Designing a minibinder against a YkgJ family protein

How can a small helical protein cover a surface where oily and aromatic side chains lie among acidic and basic ones? Burying the first kind is favorable, but burying a charge without a partner is costly. This site on a YkgJ family cysteine cluster protein from Desulfobacterales poses that problem to a 67-residue binder.

Target sequence: MDKNPEACLQRYLKTESLLHHFYTFFDYCSAVCIPKLIAASPGKPVAACCKDRYYQVYDLDHPSFDLLRRKREALYGSPADQPENSGVSPCEYHTSRGCLLKDHKSPVCLSFMCRPAIDALRDKHGIYTYDYLGFNYALEWILTGDMAEKEWNTFYESLEEMIRKISAATI

Starting binder: MTFEEALQRIEEIRQGVEDPGALARFRALVRQIWSQRGEYSKEEQVILREANEALQDAVMEAVEARQ

All structures and binding outcomes here are computed predictions, with no measured affinity behind them. Each candidate is built from the baseline, the best design so far, and compared with it. Swapped residues always belong to the binder, and their contact partners to the target.

1. What does Arg31 to Phe do? In the binder's second helix, Arg31 rests on Trp141 and hydrogen-bonds to the backbone of Asp146. Prediction: The swap is expected to hurt, and no reliable bound arrangement emerges. Phenylalanine could cover a tryptophan but cannot donate that hydrogen bond, which may be the problem.

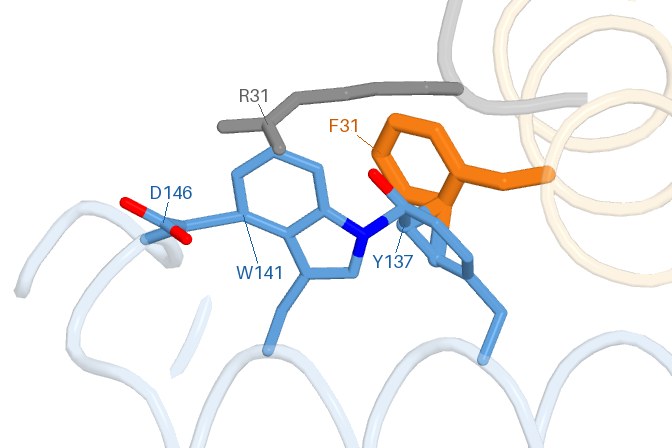
Arg31 to Phe near Tyr137, Trp141 and Asp146, with the old side chain gray, the new one orange and target residues blue. Only one of the repeated predictions is pictured each time, with dashes for its possible hydrogen bonds; the text counts only contacts that most of the models share.

2. How does Arg27 to Tyr fare? One turn earlier, Arg27 lies against Tyr137 and forms a salt bridge with Glu140. Prediction: The modelled interface deteriorates, leaving the binder's placement uncertain. A neutral ring probably cannot make up for the lost charge pair.

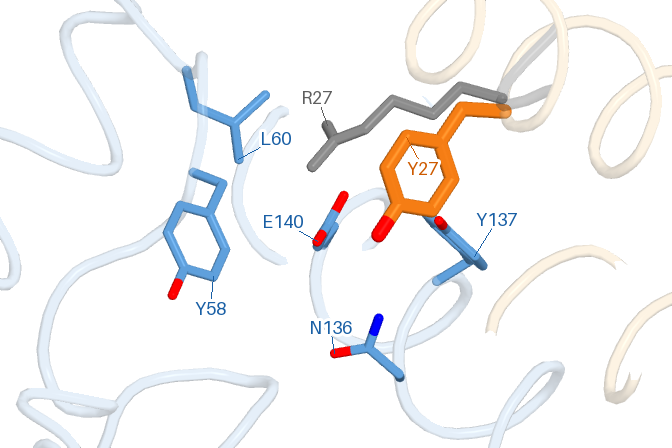
Arg27 to Tyr, overlaid on the earlier pose, near Tyr137 and Glu140.

3. What about Arg27 to Ile with Gln56 to Arg? Arg27 touches Tyr137 and Glu140, while Gln56, in the third helix, contacts Leu133. Prediction: The predicted effect is negative, with no dependable docking. The pair removes the salt bridge and puts a charge beside a leucine; either could be responsible.

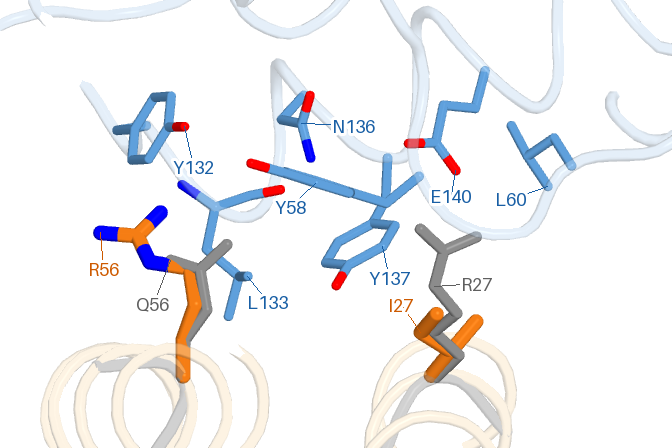
Arg27 to Ile and Gln56 to Arg, overlaid on the earlier pose, near Leu133, Tyr137 and Glu140.

4. What follows from Arg31 to Leu with Gln67 to Leu? Arg31 engages Trp141 and Asp146; Gln67, at the chain's end, has no lasting partner. Prediction: This candidate is predicted to bind more weakly and finds no convincing position. Losing Arg31 is the likelier cause, as in candidate 1, although the swaps are not separated.

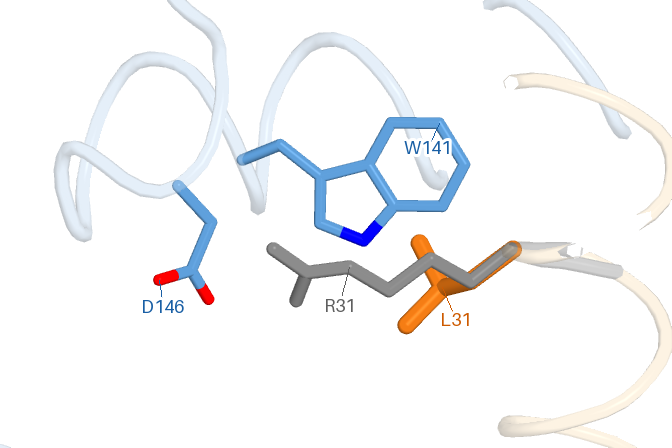
Arg31 to Leu, overlaid on the earlier pose, near Trp141 and Asp146.

5. Does Glu53 to Asp matter? Glu53, in the third helix, sits close to the similarly charged Asp131. Prediction: The modelled interface improves, and this becomes the baseline. Asp53 only grazes Arg115, so shortening the acid may ease repulsion from Asp131. Elsewhere, the binder's Ile33 gains Leu133, its Arg37 and Gln45 reach Tyr132, and its Arg49 escapes the like charge of Arg122, while Gln56 leaves Leu133.

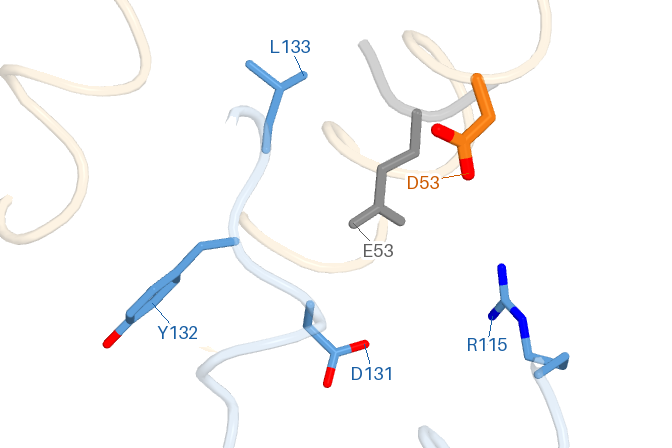
Glu53 to Asp near Arg115, Asp131, Tyr132 and Leu133.

6. What happens with Gln45 to Asn? Gln45, in the third helix, now leans on Tyr132. Prediction: The swap is expected to hurt. Asn45 holds no steady contact, and the binder's Val30, Ile33 and Arg37 each lose a partner. With one less methylene, the amide seems too short to reach.

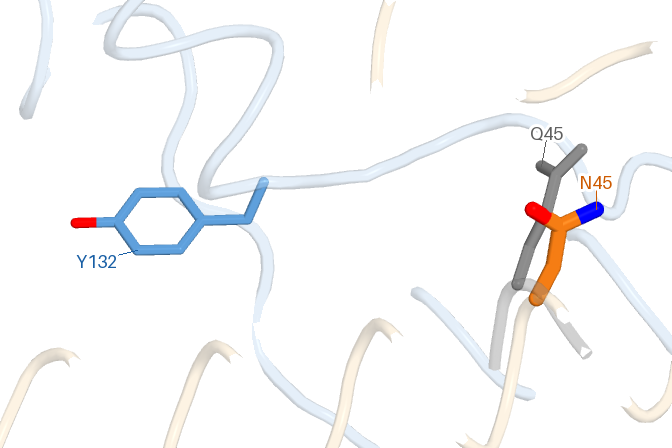
Gln45 to Asn near Tyr132.

7. How do Val30 to Phe and Gln56 to His fare together? Val30, in the second helix, contacts Leu133, Tyr137 and Trp141; Gln56 now hydrogen-bonds to Tyr137. Prediction: The candidate is predicted to bind more tightly, and both swaps carry forward. Phe30 keeps valine's partners and adds Gly134, whose lack of a side chain plausibly leaves room for a ring. His56 hydrogen-bonds to Asp59 and rests on Leu133. The binder also shifts, with Arg27 trading Glu140 for the backbone of Asp59, so neither swap earns the credit alone.

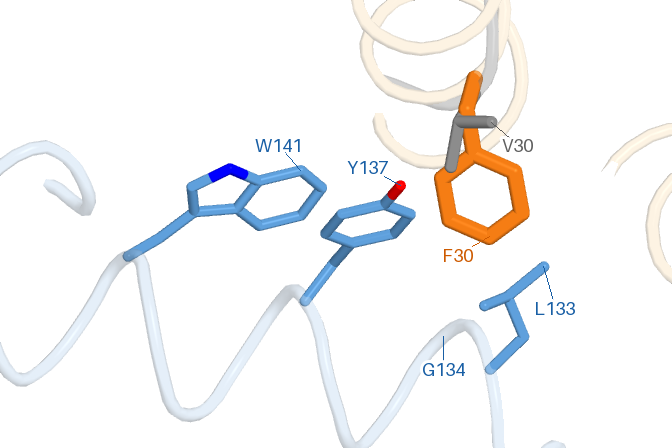
Val30 to Phe near Leu133, Gly134, Tyr137 and Trp141.

8. What does His56 to Phe do? His56 bonds to Asp59 and touches Leu133. Prediction: The modelled interface deteriorates sharply, and no trustworthy complex forms. Phenylalanine keeps a ring but lacks its nitrogens, suggesting that this spot near an acid needs some polarity.

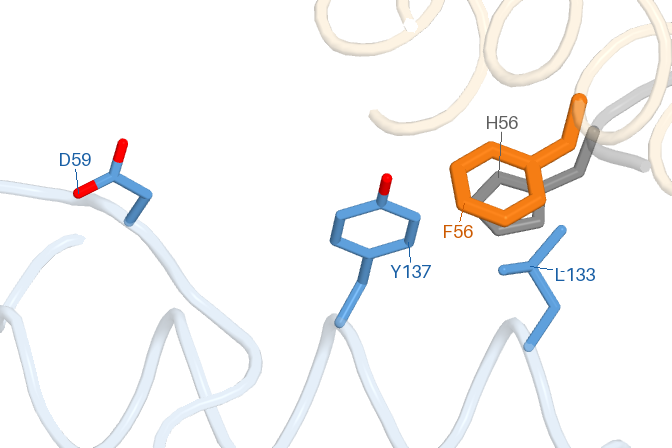
His56 to Phe near Asp59, Leu133 and Tyr137.

9. And Phe30 to Tyr? Phe30 lies across Leu133, Gly134, Tyr137 and Trp141. Prediction: The predicted effect is negative. Yet Tyr30 keeps that packing and hydrogen-bonds to Asp131 and the backbone of Gly134, while the binder's Arg31 gains a salt bridge with Asp146. The contacts do not explain the result; stripping water from the hydroxyl may cost more than its bonds return.

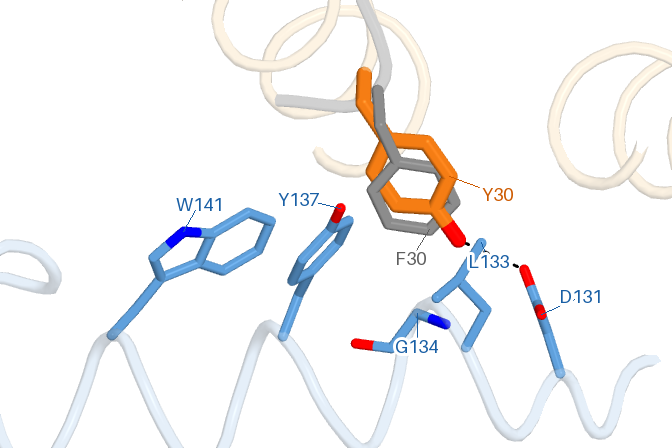
Phe30 to Tyr near Asp131, Leu133, Gly134, Tyr137 and Trp141.

10. What comes of Arg27 to Leu with Phe30 to Ile? Arg27 bonds to the backbone of Asp59, and Phe30 covers the patch around Gly134. Prediction: This candidate is predicted to bind much more weakly, without a settled pose. A hydrogen-bond donor and a broad ring vanish together, so the blame cannot be divided.

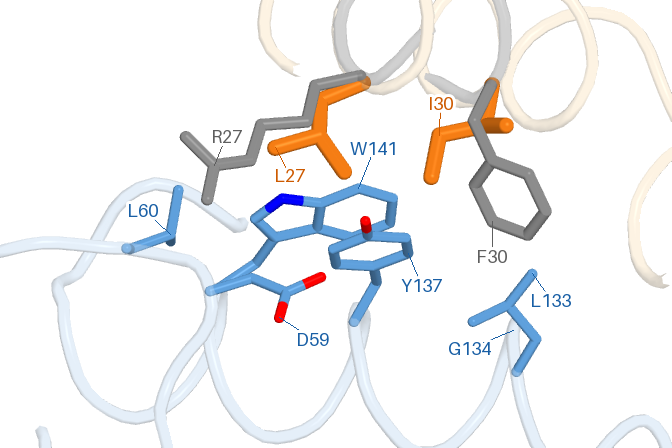
Arg27 to Leu and Phe30 to Ile, overlaid on the earlier pose, near Asp59, Leu133, Gly134 and Tyr137.

11. How do Arg37 to Lys and Arg49 to Gln fare? Arg37, in the second helix, just brushes Phe155. Arg49, in the third, bonds to the backbone of Tyr128 and lies against Asp131. Prediction: The pair is expected to hurt badly, and the binder cannot be placed with confidence. Both swaps remove a guanidinium group, a versatile hydrogen-bond donor, but this candidate alone cannot show which loss matters.

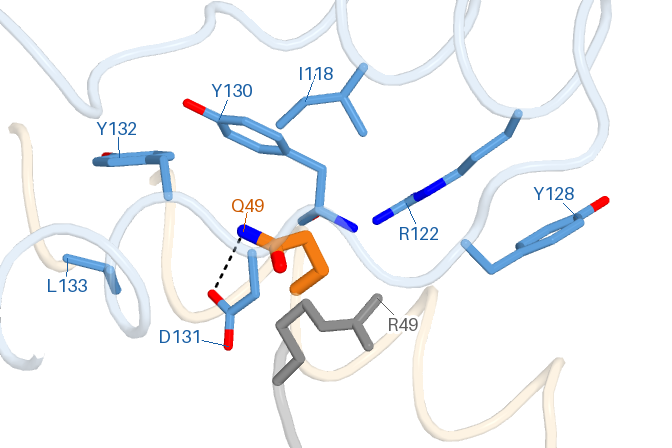
Arg49 to Gln near Arg122, Tyr128 and Asp131.

12. What about Phe30 to Arg? Phe30 contacts Leu133, Gly134, Tyr137 and Trp141. Prediction: The predicted effect is strongly negative, with no credible bound arrangement. Burying a charge in this largely nonpolar patch is probably too expensive.

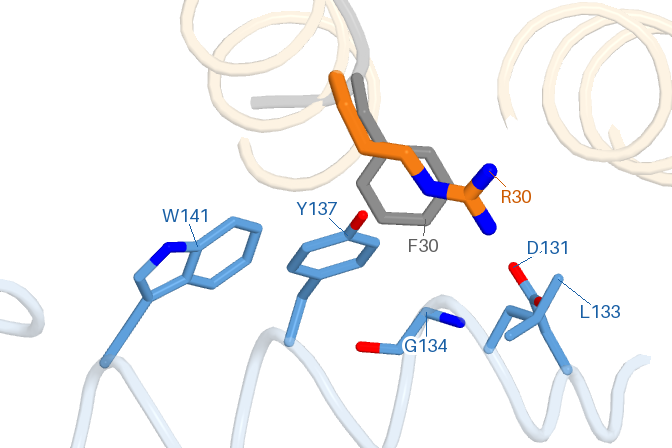
Phe30 to Arg near Asp131, Leu133, Gly134, Tyr137 and Trp141.

13. What does Arg49 to Gln do alone? Arg49 meets Asp131 and the backbone of Tyr128. Prediction: The modelled interface improves, giving a new baseline. Gln49 keeps both contacts and hydrogen-bonds to Arg122, which likely suits a neutral amide better than another cation. The binder's Arg37 gains a bond to the backbone of Thr129, although Arg27 and His56 lose theirs to Asp59. This points to Arg37 to Lys as the liability in candidate 11, at least in that combination.

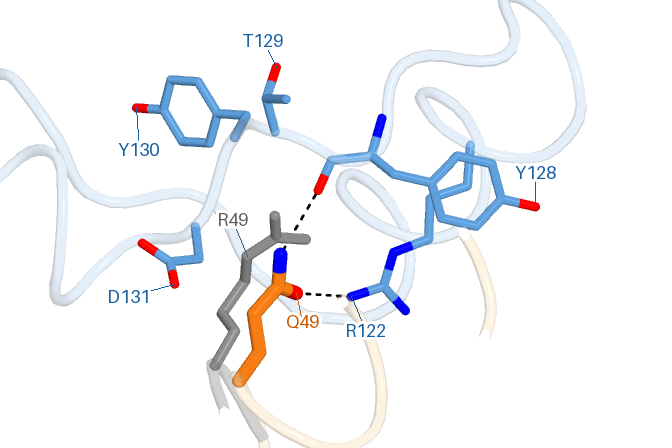
Arg49 to Gln near Arg122, Tyr128, Thr129 and Asp131.

14. How does Arg31 to Glu fare? Besides touching Trp141 and the backbone of Asp146, Arg31 now forms a salt bridge with Glu151. Prediction: The swap is expected to hurt greatly, leaving no reliable pose. Like phenylalanine and leucine, glutamate cannot replace arginine's hydrogen bond, and it probably repels the nearby acids too.

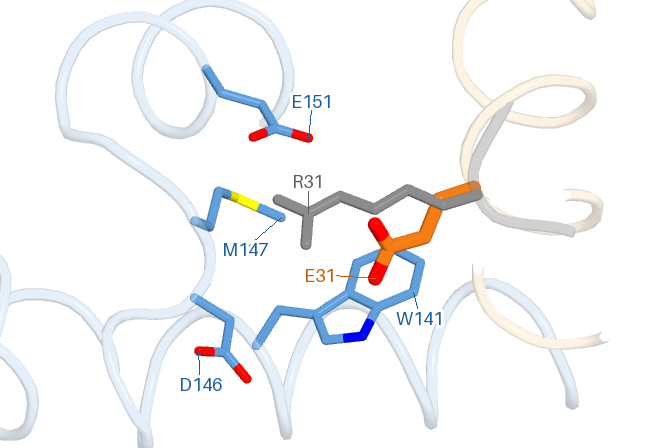
Arg31 to Glu, overlaid on the earlier pose, near Trp141, Asp146 and Glu151.

15. Does Lys42 to Arg matter? Lys42, early in the third helix, rests on Tyr128. Prediction: The candidate is predicted to bind more tightly and becomes the baseline. Arg42 keeps Tyr128 and adds Gly126. Its flat guanidinium may cover this loop well enough to offset approaching the positive Lys165.

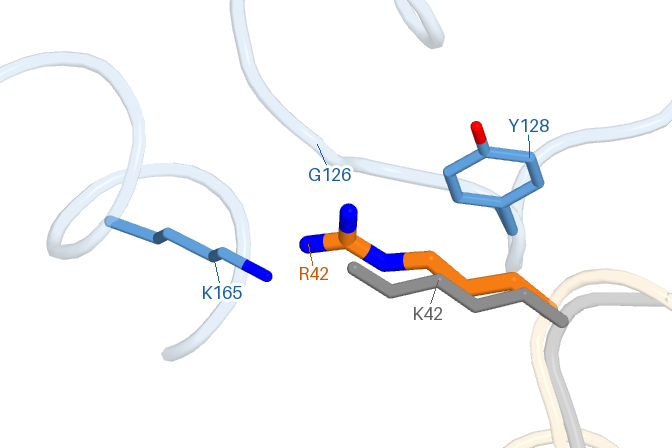
Lys42 to Arg near Gly126, Tyr128 and Lys165.

16. What follows from Glu50 to Gln? Glu50, in the third helix, makes only glancing contact with Arg115. Prediction: The modelled interface deteriorates. Gln50 merely skims Arg122. Charges attract at a distance, so neutralizing an acid near these arginines could matter even without close packing.

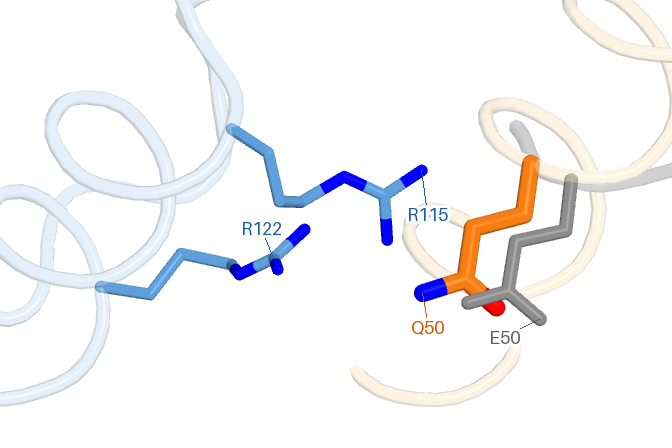
Glu50 to Gln near Arg115 and Arg122.

17. What happens with Asp53 to Trp? Since the shift in candidate 7, Asp53 lies near the negative Asp131. Prediction: The predicted effect is positive, and the swap is kept. Trp53 spreads over Ile118, Arg122, Asp131, Tyr132 and Leu133, and hydrogen-bonds to Asp131. The indole appears to replace repulsion with broad packing and a donor for the acid. The binder's Phe26 also gains Leu133, and its Trp34 gains Asp131.

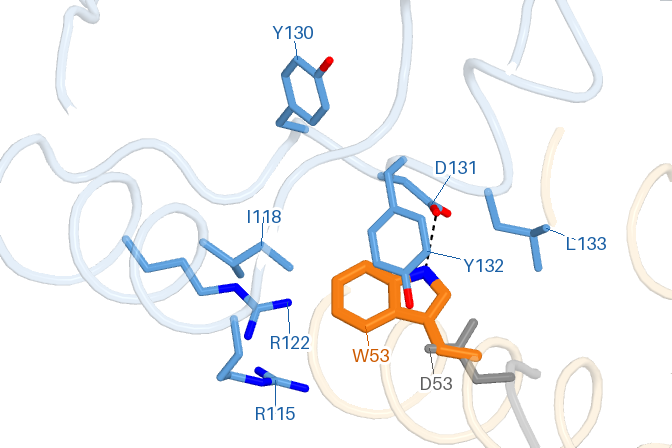
Asp53 to Trp near Ile118, Arg122, Asp131, Tyr132 and Leu133.

18. What does Gln45 to Val do? Gln45 now lies against Tyr128. Prediction: Modelled binding is essentially unchanged, so the baseline stays. Val45 hardly reaches Tyr128, while the binder's Arg27 regains its salt bridge with Glu140. These changes may cancel, or position 45 may contribute little in this pose.

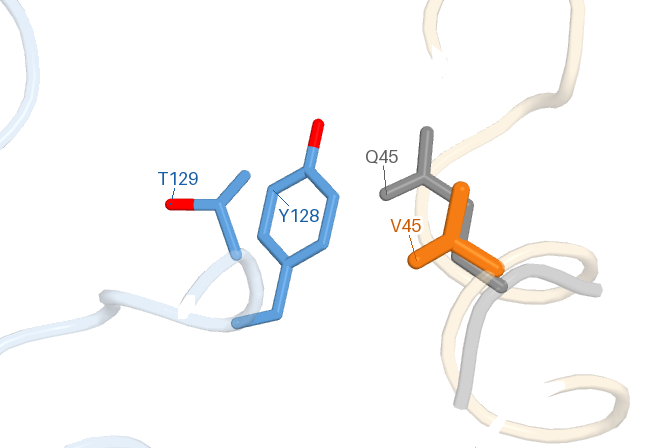
Gln45 to Val near Tyr128 and Thr129.

The best design is candidate 17, carrying Val30 to Phe, Lys42 to Arg, Arg49 to Gln, Glu53 to Trp (by way of Asp) and Gln56 to His. It is predicted to bind far more tightly than the starting binder, with a confidently modelled interface.

Final binder: MTFEEALQRIEEIRQGVEDPGALARFRALFRQIWSQRGEYSREEQVILQEANWALHDAVMEAVEARQ

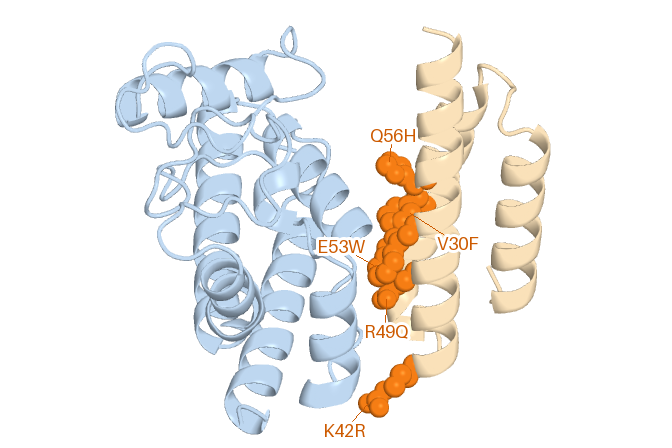
The final complex, with the target pale blue, the binder pale orange and side chains that differ from the start as orange spheres.

What does this target want? The predictions favor an aromatic core. The binder's Phe26 and Phe30 cover the target's Leu133 and Tyr137, its Trp34 lies against Gly134, Phe135, Trp141 and Phe155, and its Trp53 spans Ile118 to Leu133 while bonding to Asp131. Positions 26 and 34 are never varied, so their case rests on contacts alone.

Around that core, the predictions favor matched polar groups on the binder: Arg31 for the target's Asp146 backbone and Glu151, Arg42 for Tyr128, neutral Gln49 for Arg122, and Glu50 for salt bridges with Arg115 and Arg122. They also support keeping Arg27, a polar residue such as histidine at 56 and, less directly, Arg37. They disfavor a hydroxyl or positive charge at 30, an acid at 53 facing Asp131, phenylalanine at 56, and nonpolar or acidic replacements for Arg31.